# Reading a minibinder interface with a PadR-like regulator

The target is a PadR-like family transcriptional regulator from Actinomycetes.

Target sequence: MTLPTRLVLGVLLEDADRPRYGLELCRTTGLPSGTVHPILARLELRGWVCSEWEEVDPREQGRPRRRYYRLVPDAVPVAQTAVARAHRSLERLRRSADGA

Starting binder sequence: SDPELRRLLKRFLAIYERLQDLLFQIYHAKSMKTWRRIRAEMLKAMKEFKEVYKEIRAKFPGRREIMAALNFVYGEMMALAQVGIRLEYERLMQ

Predicted complex (target, then binder):
């Protein structure tokens, strides 16, 4: 799992019940849109993320509809475990590589 | 011995970090030529990763906590590399 992917998952995991717009994910992670959107697409292909268009009339909002993203509820424990385990496993290997 | 294990783990982690960087690069590839170059570098790094992984497992099987962490990190990175290569190739071929 790449660092950019962990950053995106981390934001989604902070409040898994709240959908996030792509722009919000970019702002919170500090990653550009060209990095965030391919990550979201891959997580959606993996079945960990789903997306929906907002239910607003663009004429009423004066802007195009936005797409929002959230973790699939059944994937939250697996995503949470994977992010946490990856961090702990890498830390163990780094400590062992450095010795005492 | 601990010095040999440390040396092999340092090499394993260096290749892991190179694969992370190559995954970042392949997600940003803007042409088939760039994609092909990065893919070749990833395949070479994956082969080297597998070789060092196997050597650590063969020499230090009794280091159970290290082996568990090694297996997890190796398996996750290899799975991501395979998915990333296929997804990016299929997208560019459209």

Every structure and every effect on binding described here is a computer prediction, not a measurement.

## Along the target's C-terminal helix

The first candidate makes the change A69L in the starting design, our initial template. A69, in the binder's third helix, rests against target S89, R92 and L93. Is A69L predicted to improve on the template?

Prediction: No, it is a step backward. The candidate has no reliable docked arrangement, so its contacts cannot be read. Leucine's forked, nonpolar side chain may fit poorly where alanine's methyl group meets the target helix.

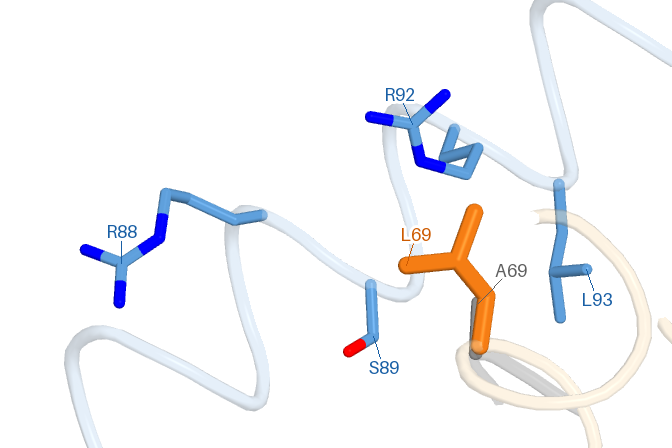
A69L, overlaid on the template's pose near target R88, S89, R92 and L93, with the old side chain gray, the new one orange and target residues blue. Here and below, any dashes link polar atoms that lie close in one sampled model; the description keeps to bonds found in a majority of the models.

Binder R6, early in the first helix, touches target A97. Which way does predicted binding move with R6Q?

Prediction: Nowhere; it stays about flat. Glutamine touches target A97 and G99, and farther off, binder Y27 gains contact with target L31. Arginine's charge seems to matter little here, and the template keeps R6.

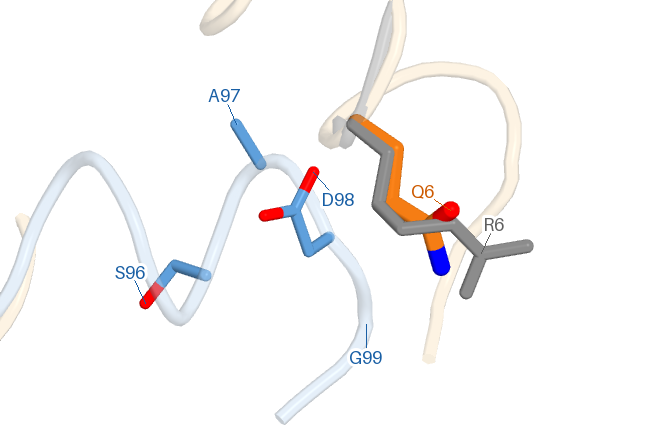
R6Q beside target S96, A97, D98 and G99, with the template overlaid on the new pose.

Two turns along the same helix, binder L13 lies against target L93 and R94. Is L13W likely to reinforce the interaction?

Prediction: No, it is likely to undermine it severely. The binder can no longer be placed with confidence. Tryptophan's rigid double ring is plausibly too large for the space between the helices, and L13 stays.

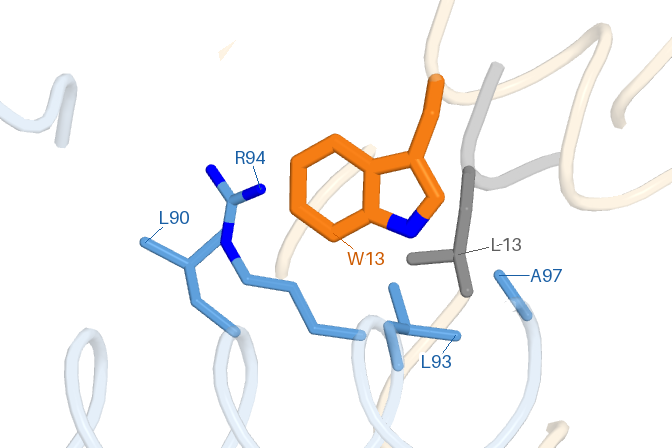
L13W with target L90, L93, R94 and A97.

Binder K10, also in the first helix, leans on target A97. Can K10R, which preserves the positive charge, be expected to help engage the target?

Prediction: No, it is inconsequential. Arginine makes a hydrogen bond to the backbone of target A97, but such a bond may merely replace one with water. The change is not kept.

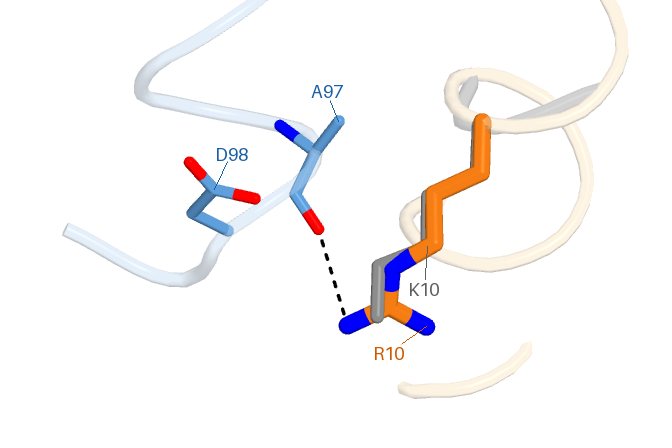
K10R near target A97 and D98, with the template overlaid on the new pose.

A69I puts isoleucine in place of the binder alanine that meets target S89, R92 and L93. Does it cost anything in predicted binding?

Prediction: Yes, a great deal is lost. No dependable pose emerges, and A69 remains. Isoleucine branches right beside the backbone, which suits a helix less well and may crowd the target, a possible reason for a larger setback than with leucine.

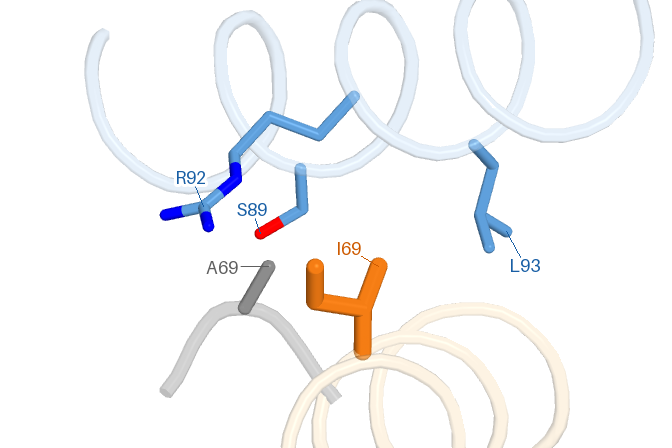
A69I facing target S89, R92 and L93.

## Around the target's N-terminus and P32 loop

Binder E76, in the third helix, only grazes target M1 and A86. Is the shorter acid of E76D predicted to be an improvement?

Prediction: No, the two are roughly equal. Aspartate makes no lasting contact with the target, and glutamate probably has little to lose in this template. E76 is retained.

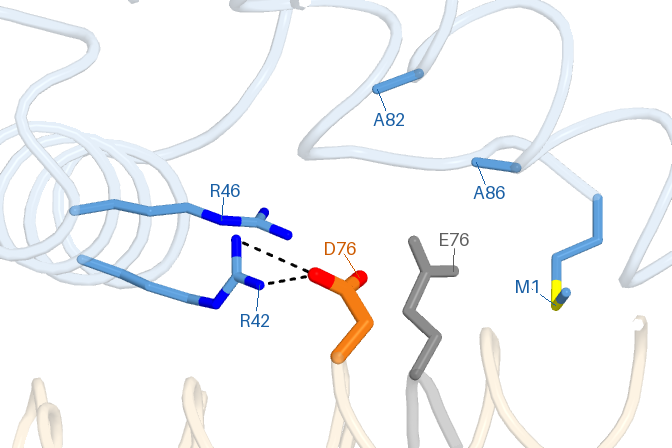
E76D with target M1, R42, R46, A82 and A86.

One turn on, binder L80 brushes target M1 and T2. In which direction does computed binding move when L80G removes its side chain?

Prediction: Upward. Glycine itself only skims target T2, but contacts appear elsewhere: binder Q20 with target L3, binder F24 with target L7, and binder F72 with target S89. Removing the leucine may let the binder settle more snugly, enough to offset glycine's usual cost in a helix. L80G joins the template.

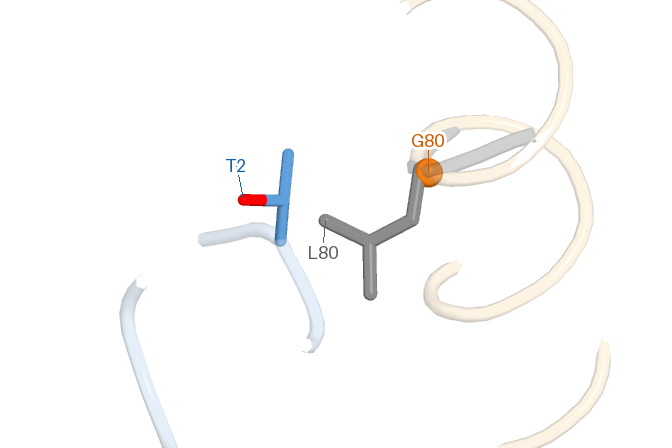
L80G beside target T2, with the earlier template overlaid on the new pose.

In the first helix, binder Y27 spreads across target P4, L31, P32 and T35. Is Y27L likely to strengthen the interaction?

Prediction: Yes, and by a large margin. Leucine sits against target P32, while binder E76 picks up target L3. A compact aliphatic group may suit the proline ring better than a long aromatic one whose hydroxyl needs a partner. Touching more residues evidently need not mean a better fit. Y27L is carried forward.

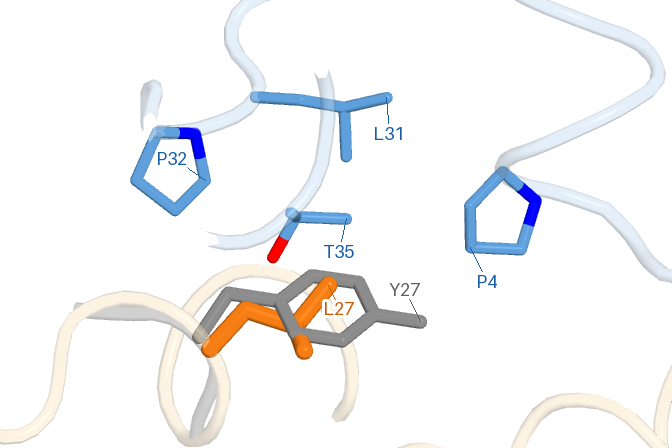
Y27L among target P4, L31, P32 and T35.

## The two ends of the target chain

In this template, binder R6 reaches both A97 and G99 at the target's tail. Can R6K be regarded as beneficial for modelled binding?

Prediction: No, it makes little difference. Lysine keeps both neighbors, and binder E65 gains contact with target R92. The two long, positive side chains appear interchangeable here, so R6 stays.

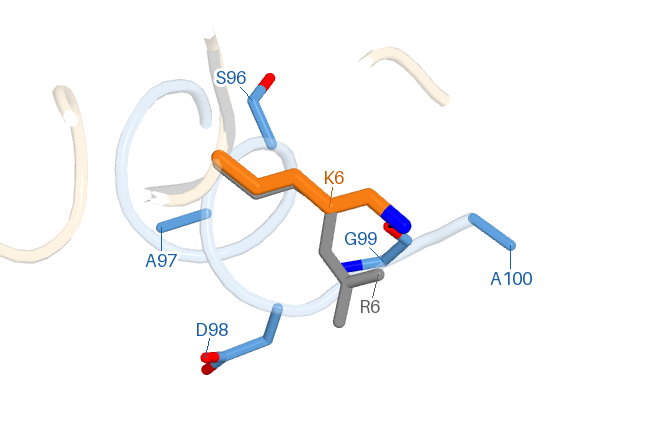
R6K alongside target S96, A97, D98, G99 and A100.

Binder Q20, midway along the first helix, rests on target L3. Does Q20V cost any predicted binding?

Prediction: No, it gains some. Valine meets the same target leucine, although binder E76 loses its contact with that residue. The likely advantage is chemical: a nonpolar side chain can cover leucine without pulling a polar amide out of water. Q20V enters the template.

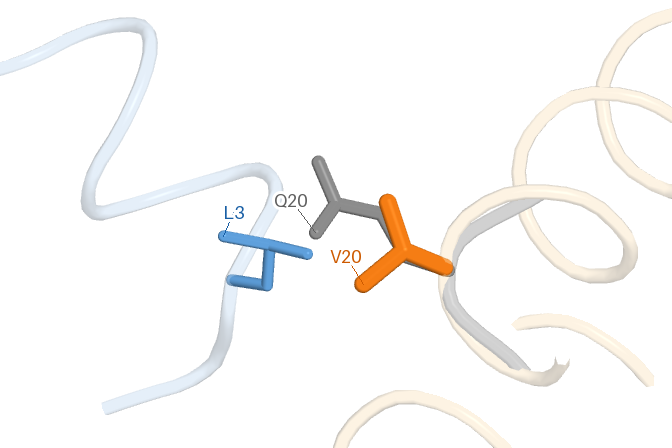
Q20V next to target L3.

Binder F72, in the third helix, lies across target R85, A86 and S89. Is adding a hydroxyl with F72Y predicted to improve on the template?

Prediction: No, it comes out about even. Tyrosine touches the same residues, which suggests that the ring does the work and the hydroxyl adds little. F72 stays.

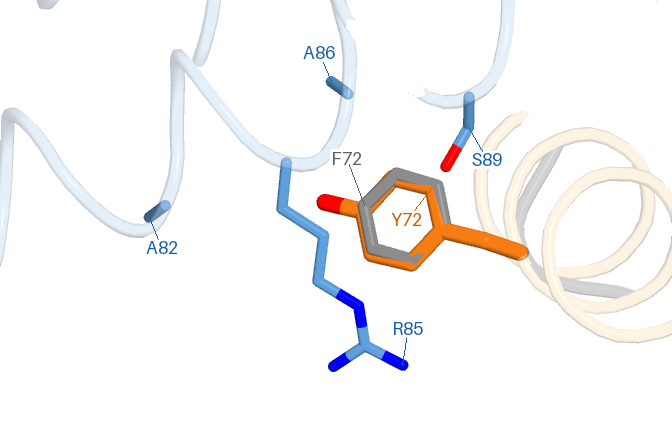
F72Y with target A82, R85, A86 and S89.

Near the start of the third helix, binder I66 contacts target S96. Where does predicted binding go with I66V?

Prediction: It stays roughly level. The shorter valine makes only glancing contact with target R92, L93 and S96, so close packing at this spot seems dispensable. The template keeps I66.

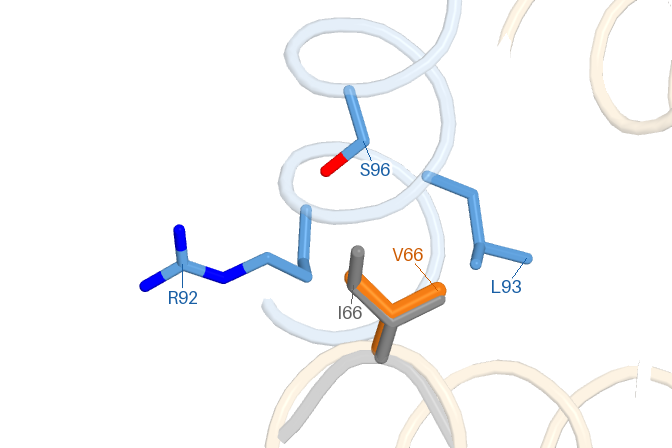
I66V near target R92, L93 and S96.

## From the target's G30 loop to R42

Binder H28, at the far end of the first helix, hydrogen bonds to the backbone of target G30 and touches target P32. Is H28D likely to reinforce the interaction?

Prediction: No, it is likely to weaken it. Aspartate loses the hydrogen bond and scarcely reaches P32. Histidine can donate a hydrogen bond to a backbone carbonyl and lay its ring against proline. A short, charged aspartate can do neither, which probably explains the decline. H28 is retained.

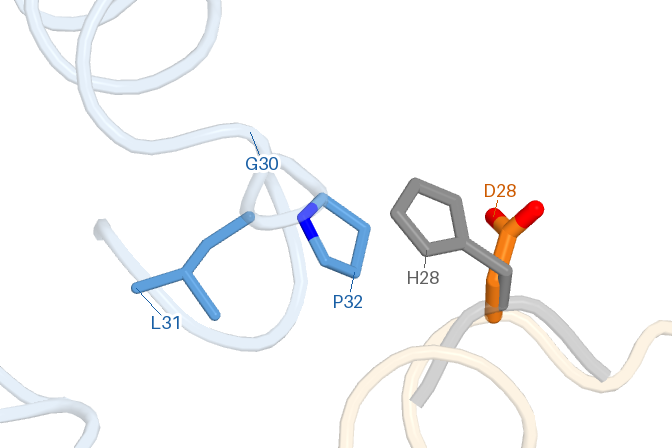
H28D beside target G30, L31 and P32.

Binder V83 and L87 are nonpolar residues late in the third helix, and neither has a consistent contact with the target. Can V83E and L87E together be expected to benefit engagement?

Prediction: Yes, the pair is beneficial. E87 forms a salt bridge with target R42, while E83 lightly brushes target T2 and R42. Binder H28 also gains contact with target L31. Acids near an arginine offer a plausible explanation, but neither change is tried alone, so the credit belongs to the pair. Both join the template.

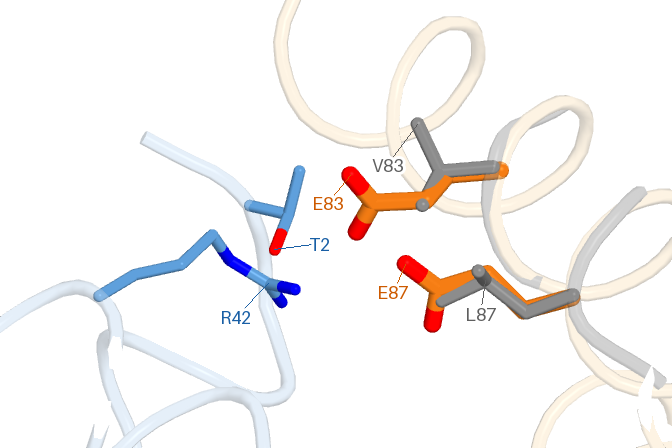
V83E and L87E with target T2 and R42.

## The target's L93 face and tail

R6Q returns in this updated template, where binder R6 touches target A97 and G99. Does it cost anything in computed binding?

Prediction: No cost; binding holds. Glutamine keeps both contacts, again suggesting that they need no positive charge. With nothing gained, R6 stays.

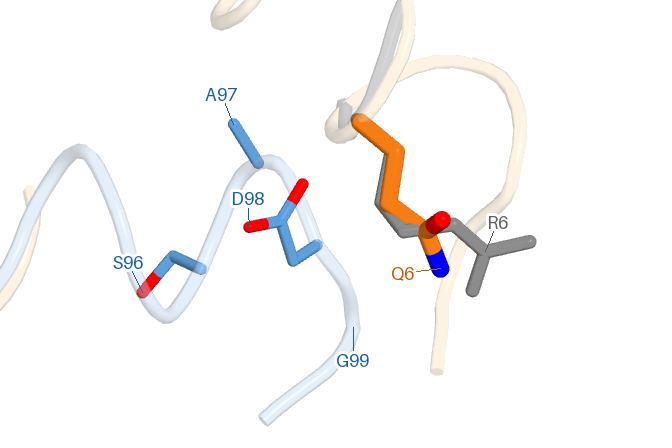
R6Q near target S96, A97, D98 and G99.

Binder A69 still sits against target S89, R92 and L93. Is A69N predicted to be an improvement?

Prediction: No, it is roughly equal. Asparagine touches target S89 and L93 but not R92. The position can therefore take more than a methyl group, and a modest polar side chain may fit beside serine where leucine and isoleucine do not. Those were tried in an earlier template, however, so the comparison is imperfect. A69 is kept.

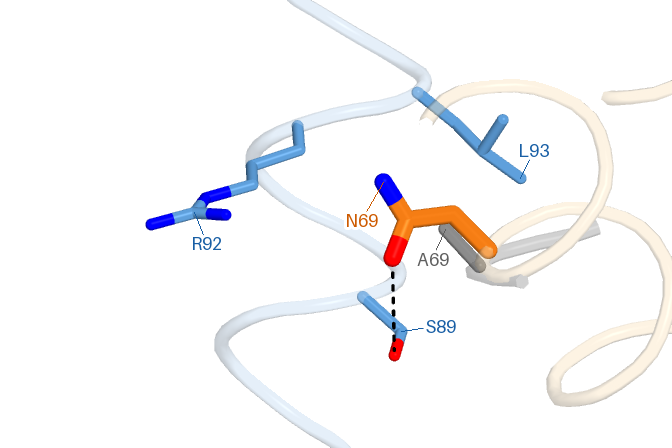
A69N facing target S89, R92 and L93.

Binder R6 touches target A97 and G99, and binder L13 lies against target L93 and R94. Which way does predicted binding move with R6E and L13F together?

Prediction: Neither way; it stays about flat. E6 keeps arginine's neighbors, and F13 adds target L90 to leucine's. Meanwhile binder F12 loses target L93, and binder R63 comes close to the similarly charged target R92. A single ring seems to fit at position 13 where tryptophan may not, though the two changes could be offsetting each other. Neither is adopted.

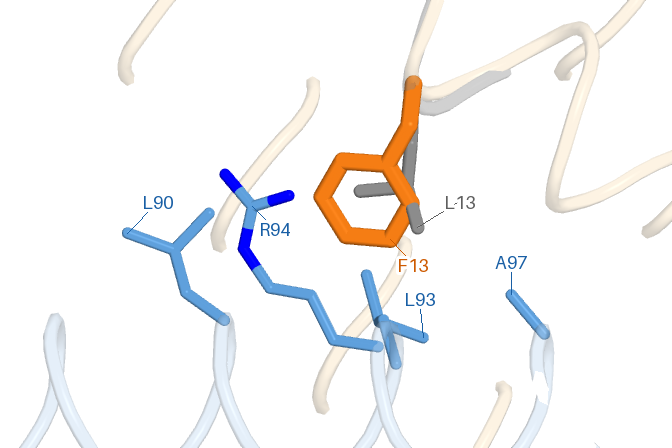
L13F with target L90, L93, R94 and A97.

## The interface as a whole

The best design carries Q20V, Y27L, L80G, V83E and L87E. It is predicted to bind far better than the start, with a confidently modelled interface.

Its sequence: SDPELRRLLKRFLAIYERLVDLLFQILHAKSMKTWRRIRAEMLKAMKEFKEVYKEIRAKFPGRREIMAALNFVYGEMMAGAQEGIREEYERLMQ

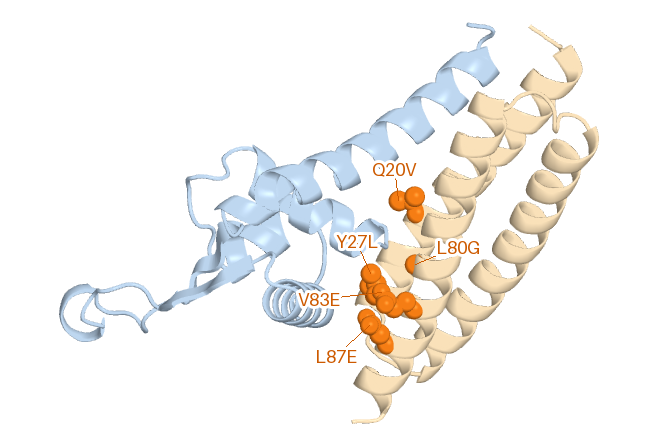
The whole final complex, with the target pale blue, the binder pale orange and side chains that differ from the start as orange spheres.

The predictions favor a largely nonpolar face against the target's C-terminal helix. Binder F12, L13, A69, L70 and V73 surround target L93, binder Y16 covers target L90, and binder E17 pairs with target R94. Of these, only positions 13 and 69 are varied, and both appear sensitive to shape. Leucine suits 13, where tryptophan is best avoided. Alanine or asparagine suits 69, where leucine and especially isoleucine are disfavored.

Around the target's N-terminus and P32 loop, the predictions favor compact residues: valine at binder position 20 against target L3, leucine at 27 against target P32, and glycine at 80. At binder position 28 they prefer histidine, with its hydrogen bond to the target's G30 backbone, over aspartate. They also favor the glutamate pair at 83 and 87 near target R42, and in the final model binder E76 makes another salt bridge, with target R6.

Binder positions 6, 10, 66 and 72 accept the substitutions tried with little predicted effect. What this target appears to want is nonpolar side chains sized to their sites, a hydrogen bond to its loop and acids beside its arginines, without excess bulk where the helices meet.